# Recognizing a Strand Between Helices on an Esterase

A β-strand flanked by helices poses two chemical problems for a binder. Its backbone offers hydrogen bonds with strict geometry, while the surrounding side chains form an uneven surface of nonpolar and charged groups. Such a site, on an esterase from a Verrucomicrobiota bacterium, was the target of a 77-residue minibinder. All structures and effects on binding described here came from computation rather than experiment.

Target sequence: MRTHLAYENVIVRDVFDLARSECSTHRVAVCGASLGAYHAANIAFKYPDAVSHLISLSGAFEIGDFFDGYHDDNIYFNSPYEYLPNISDPWKFNHMGIILGTGEWDNTRHESMRLSGILNAKGIRHWLDDRKWCGHEWTYWRDMLPYYLSKI

Starting binder: MKVYLREVVIDGDIIHFFVLFERPDGSRFPAAFAVSYDDSFDDSPVSPDNDSDEALERLLASLFFGDPVISPGYRRR

In the starting model, the binder's third strand paired with the backbone of target Ala29, Cys31 and Ala33. Its first two strands faced the target helix running from Tyr7 to Glu22, while its loops and helix met target Trp138, Leu145 and Leu149. Each design was made from, and compared with, the best so far, called the working design.

## The rim and the nonpolar flank

With binder Arg6 to His and Ser62 to Arg, predicted affinity stayed about where it was. His6 still touched target Leu18 and Glu22 but lacked the salt bridge to the latter. Arg62 reached target Trp138, close to the like charge of target Arg142, which lost its salt bridge with binder Asp43. Neither mutation was kept.

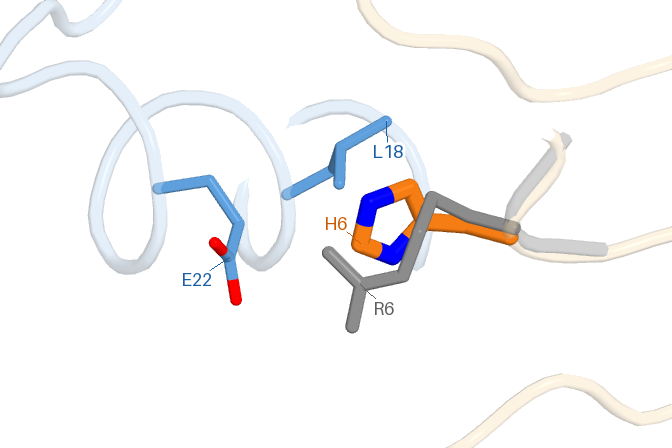
Binder Arg6 to His beside target Leu18 and Glu22, with the old side chain in gray, the new one in orange and target residues in blue. The close-ups each come from a single predicted structure, whose polar contacts are dashed; a bond that most other predictions lack is treated as absent in the text.

In a word, the prediction for binder Phe29 to Leu was neutral. Leucine preserved the contact with target Ile152 and added one with target Ala29, suggesting that an aromatic ring was dispensable here. The working design retained phenylalanine.

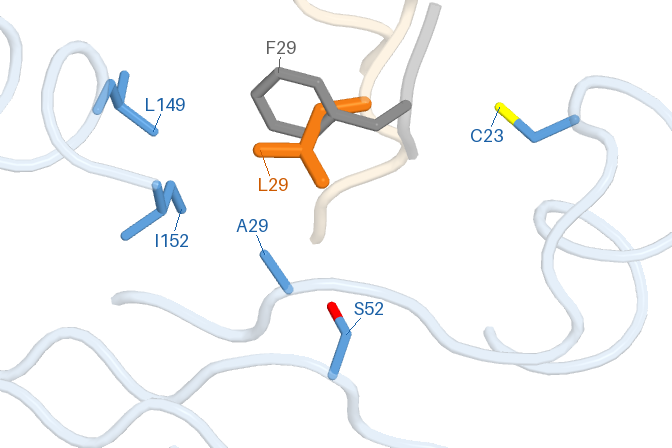
Binder Phe29 to Leu among target Cys23, Ala29, Leu149 and Ile152.

The variant with binder Leu63 to Glu and Arg77 to Glu was predicted to bind about as strongly as the working design. Position 63 let go of target Trp138, while position 77 shed both a salt bridge with target Asp14 and a possible repulsion from target Arg13. New contacts between binder Asp43 and Trp138 may have compensated. The pair was set aside.

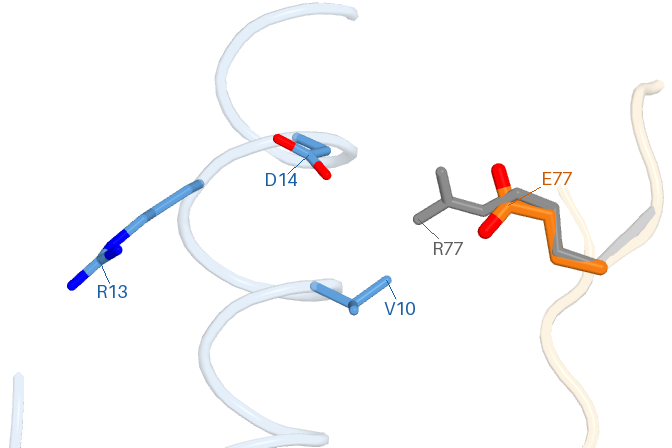
Binder Arg77 to Glu near target Val10, Arg13 and Asp14.

Binder Glu7 to Pro with Phe64 to Ala appeared to hurt computed binding severely. Phe64 had rested against target Leu145 and Leu149, whereas alanine only grazed target Arg142 and Pro146. Proline removed an acid near target Asp14 but placed a residue without a backbone amide hydrogen in a strand. Either lost packing or a disturbed strand could have been responsible, and both mutations were dropped.

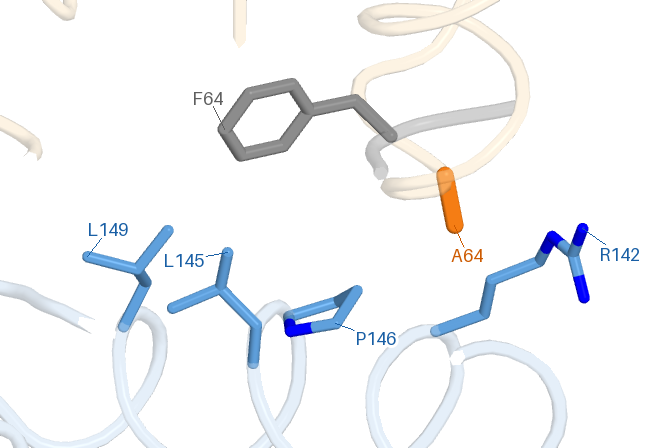
Binder Phe64 to Ala beside target Arg142, Leu145, Pro146 and Leu149.

Once binder Arg23 was changed to Met, the modelled grip was about as tight as before. A hydrogen bond to the backbone of target Ile152 gave way to packing against target Leu149 and Ser150, apparently an even exchange overall. Arg23 stayed.

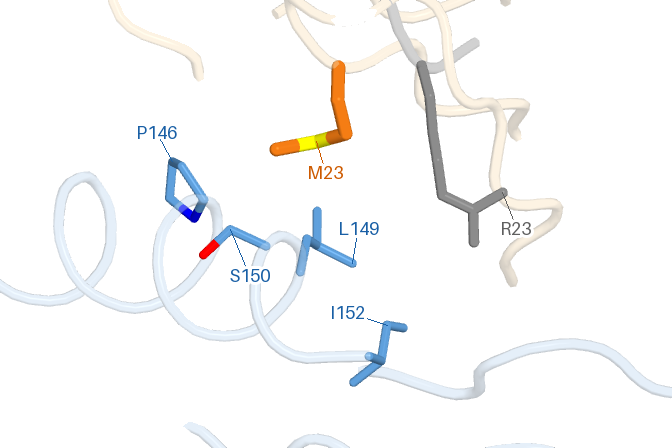
Binder Arg23 to Met near target Pro146, Leu149, Ser150 and Ile152.

## The paired strand and its surroundings

With binder Glu7 to Tyr and Phe33 to Trp, predicted affinity fell. Tyr7 hydrogen-bonded to target Asp14, and Trp33 reached beyond the old ring's contacts to target Leu57 and Trp138. However, the backbone hydrogen bond between binder Ala34 and target Ala33 disappeared, as did the bond between binder Asp39 and target Ser34. The larger ring may have wedged the strands apart, although its effect was not isolated. Both mutations were discarded.

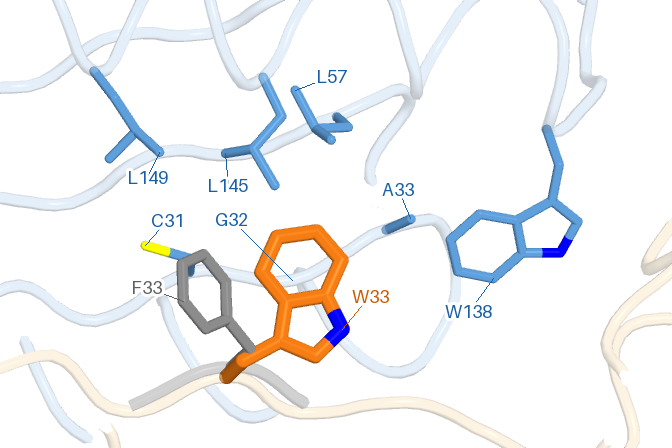
Binder Phe33 to Trp among target Cys31, Ala33, Leu57, Trp138 and Leu145.

The computed verdict on binder Asp11 to Arg with Asp43 to Glu was neutral. Position 11 lay against target Tyr7 with either charge, and Glu43 preserved the salt bridge to target Arg142. Both positions thus kept their roles, and the working design was unchanged.

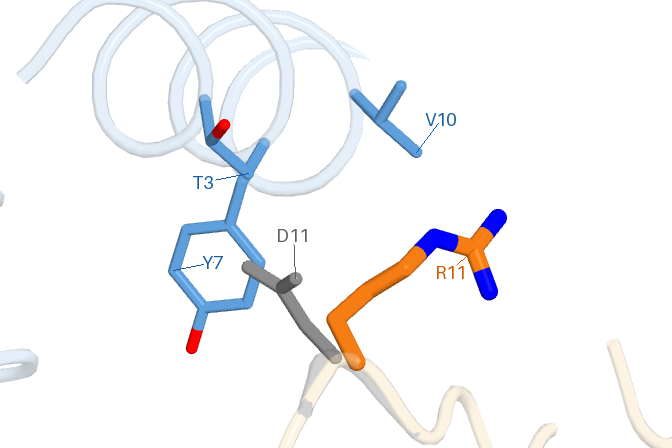
Binder Asp11 to Arg near target Thr3, Tyr7 and Val10.

The variant with binder Ile14 to Arg and Phe33 to Ser was predicted to bind far less strongly. Arg14 hydrogen-bonded to target His39 but gave up isoleucine's packing against target Leu35. Ser33 scarcely reached target Cys31 and lost target Leu145 and Leu149, and the neighboring backbone bond to target Ala33 broke. Stripping nonpolar contact from two places plausibly explained the loss, and the design was rejected.

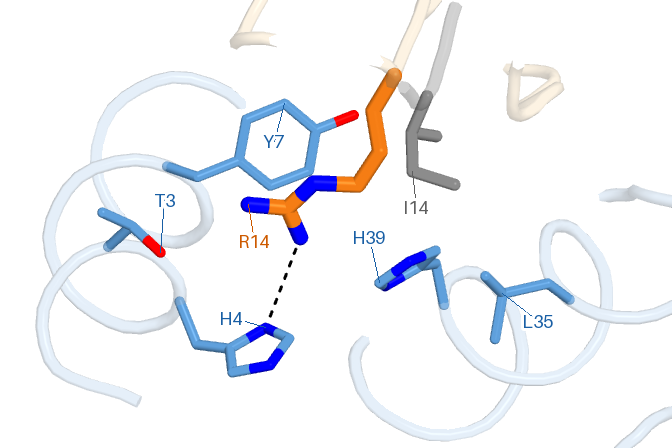
Binder Ile14 to Arg near target Tyr7, Leu35 and His39.

Binder Ala34 to Trp seemed to weaken modelled binding. The residue kept its backbone hydrogen bonds and its contact with target Gly36, while adding target Ile11, Val30, His39, Ala40 and Ile43. These contacts did not explain the decline, though crowding was a possible cause. Alanine was retained.

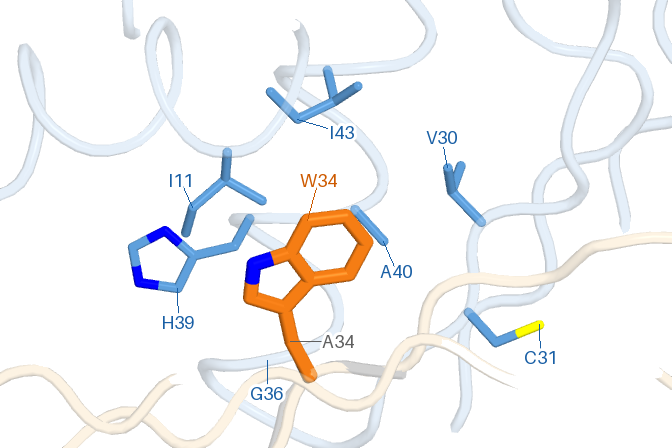
Binder Ala34 to Trp among target Ile11, Val30, Gly36, His39 and Ile43.

## The loop beside target Trp138 and the binder's sheet

Once binder Phe41 was changed to Pro, the binder was predicted to grip more tightly. Both residues lay against target Trp138, but now binder Phe33 also reached that ring and binder Met1 met target Leu149. Proline restricts backbone rotation and may have favored a better-fitting loop, even though binder Asp43 lost its salt bridge. This became the working design.

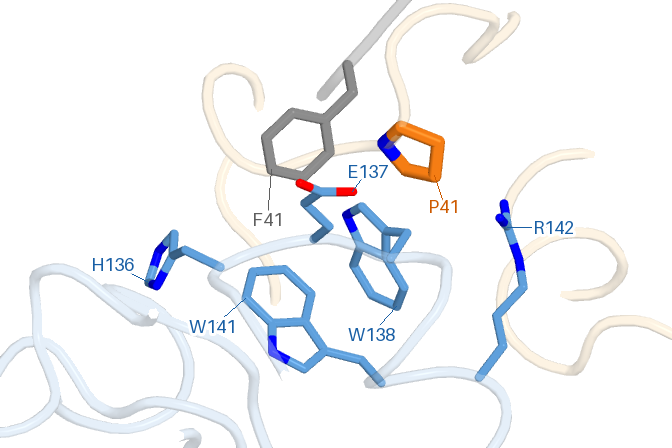
Binder Phe41 to Pro near target His136, Trp138, Trp141 and Arg142.

With binder Arg6 to Glu and Val19 to Phe, computed affinity dropped. The salt bridge to target Glu22 became a close approach of two acids, while Phe19 only brushed target Leu18. Repulsion was a reasonable suspect, but this design could not separate the two mutations. Neither was carried forward.

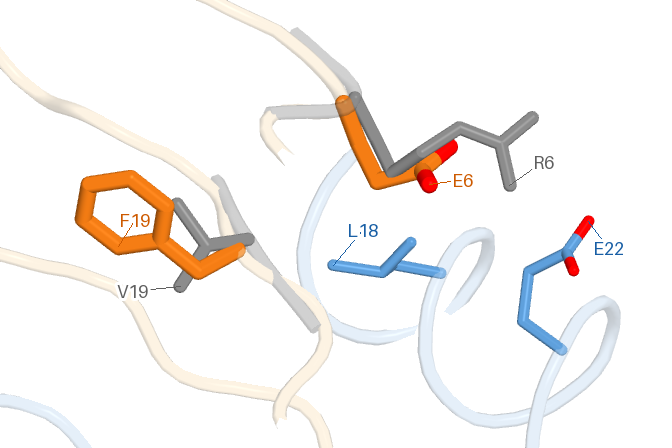
Binder Arg6 to Glu and Val19 to Phe with target Leu18 and Glu22.

For binder Val19 to Phe alone, the prediction was, in a word, worse. Valine had made no lasting target contact, and phenylalanine again merely skimmed target Leu18. The effect may have been indirect, since binder Met1 and Phe29 both lost contact with target Leu149. The preceding decline therefore could not simply be blamed on charge reversal. Val19 remained.

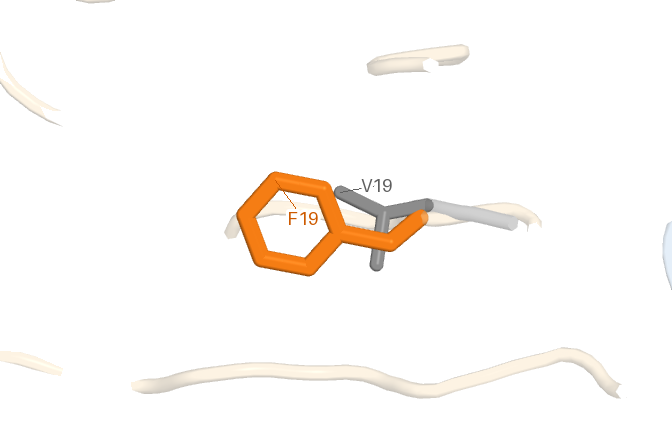
Binder Val19 to Phe, with no target residue close enough to be drawn.

The variant with binder Leu20 to Met and Phe33 to Ser was expected to bind far more weakly. In the working design, Leu20 touched target Glu22, and Phe33 nestled among target Cys31, Gly32, Leu57, Trp138 and Leu145. The variant could not be placed reliably on the target, so its contacts were unknown, and it was discarded. Two large losses now shared Ser33, implicating the missing ring without isolating it.

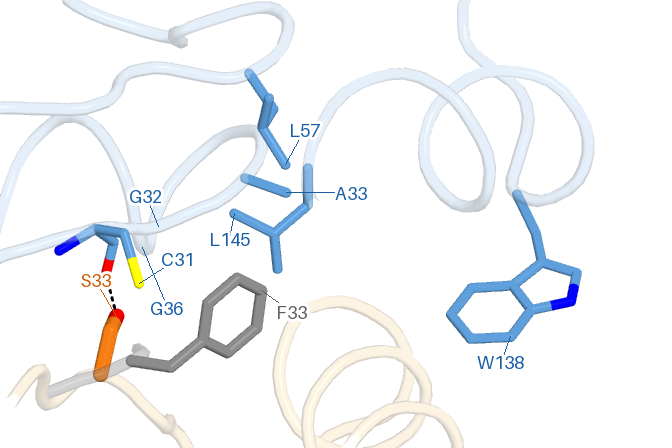
Binder Phe33 to Ser with target Cys31, Leu57, Trp138 and Leu145.

## Side chains along the strands and loops

Binder Asp11 to Val with Ala32 to Ser appeared to help predicted binding. Val11 still touched target Tyr7, and Ser32 kept the backbone bonds to target Ala29 and Cys31. Elsewhere, binder Leu59 and Ser62 engaged target Trp138 as binder Phe33 withdrew from it. Valine suits both a strand and an aromatic neighbor, but the gain could not be assigned to either mutation. Both entered the working design.

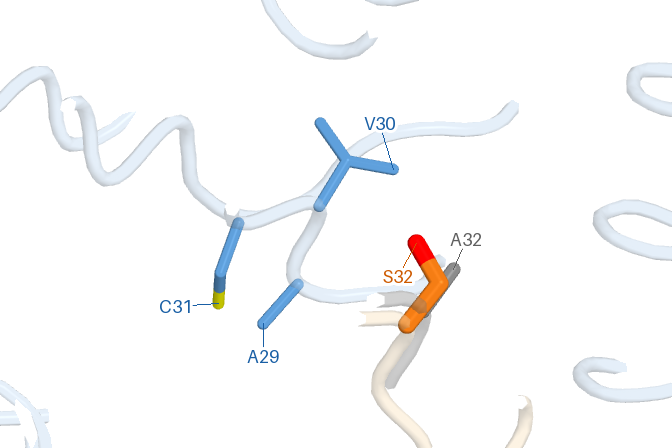
Binder Ala32 to Ser beside target Ala29, Val30 and Cys31.

After binder Ser40 to Leu and Phe65 to Pro, the modelled grip tightened. Leucine packed against target Trp138, which serine had hardly reached. Pro65 largely relinquished target Arg142, while neighboring binder Phe64 gained contact with target Leu145. Better nonpolar coverage of this flank was a plausible joint explanation, and both mutations were carried forward.

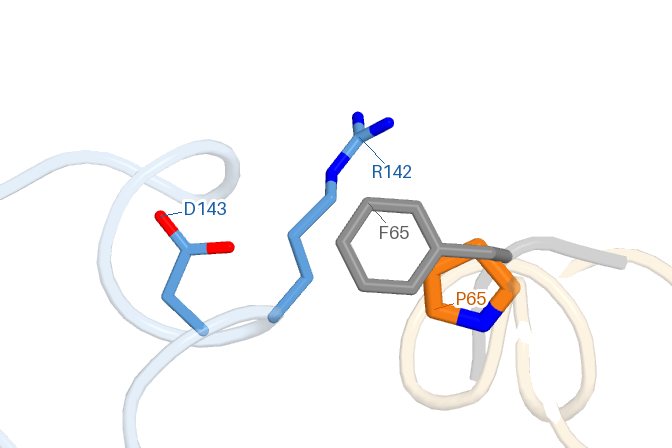
Binder Phe65 to Pro near target Arg142 and Asp143.

With binder Met1 to Lys and Ala31 to Tyr, predicted affinity declined. Lysine lost methionine's contact with target Leu149, while tyrosine extended from target Ala29 to Cys31 and Leu149. The lost methionine packing or added bulk at the paired strand might have been responsible. Neither mutation was adopted.

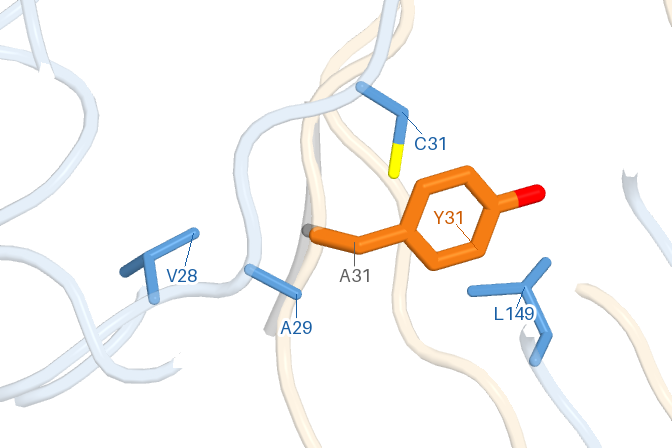
Binder Ala31 to Tyr beside target Val28, Ala29, Cys31 and Leu149.

## The whole interface

The best design of the series carried binder Asp11 to Val, Ala32 to Ser, Ser40 to Leu, Phe41 to Pro and Phe65 to Pro. Its predicted binding was far better than that of the start, and its interface was modelled with confidence.

Final binder: MKVYLREVVIVGDIIHFFVLFERPDGSRFPASFAVSYDDLPDDSPVSPDNDSDEALERLLASLFPGDPVISPGYRRR

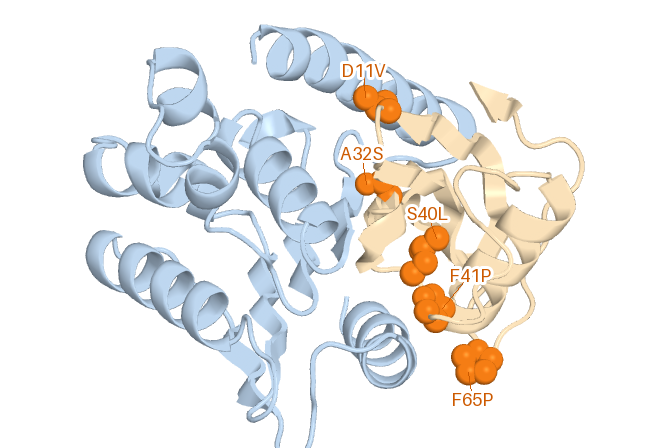
The final complex, with the target in pale blue, the binder in pale orange and side chains that differ from the start as orange spheres.

The predictions favored a binder whose residues 30, 32 and 34 paired with the backbone of target Ala29, Cys31 and Ala33, with small side chains at binder positions 31 and 34 and phenylalanine at 33. Around that strand they favored nonpolar packing: binder Ile14 against target Leu35, binder Phe18 against target Ile11 and Val15, binder Phe64 against target Leu145 and Leu149, and binder Leu40 and Pro41 against target Trp138. Several of these preferences rested on paired mutations, and that for Phe18 on contacts alone.

Peripheral salt bridges seemed more negotiable, since several disappeared in designs with little predicted change. The choices to avoid were large aromatic residues at binder positions 19 and 34 and, less certainly, serine or tryptophan at 33, tyrosine at 31 and loss of the ring at 64. Touching more of the target did not by itself improve predicted binding, and the favored designs kept the paired strand compact while adjusting the packing around it.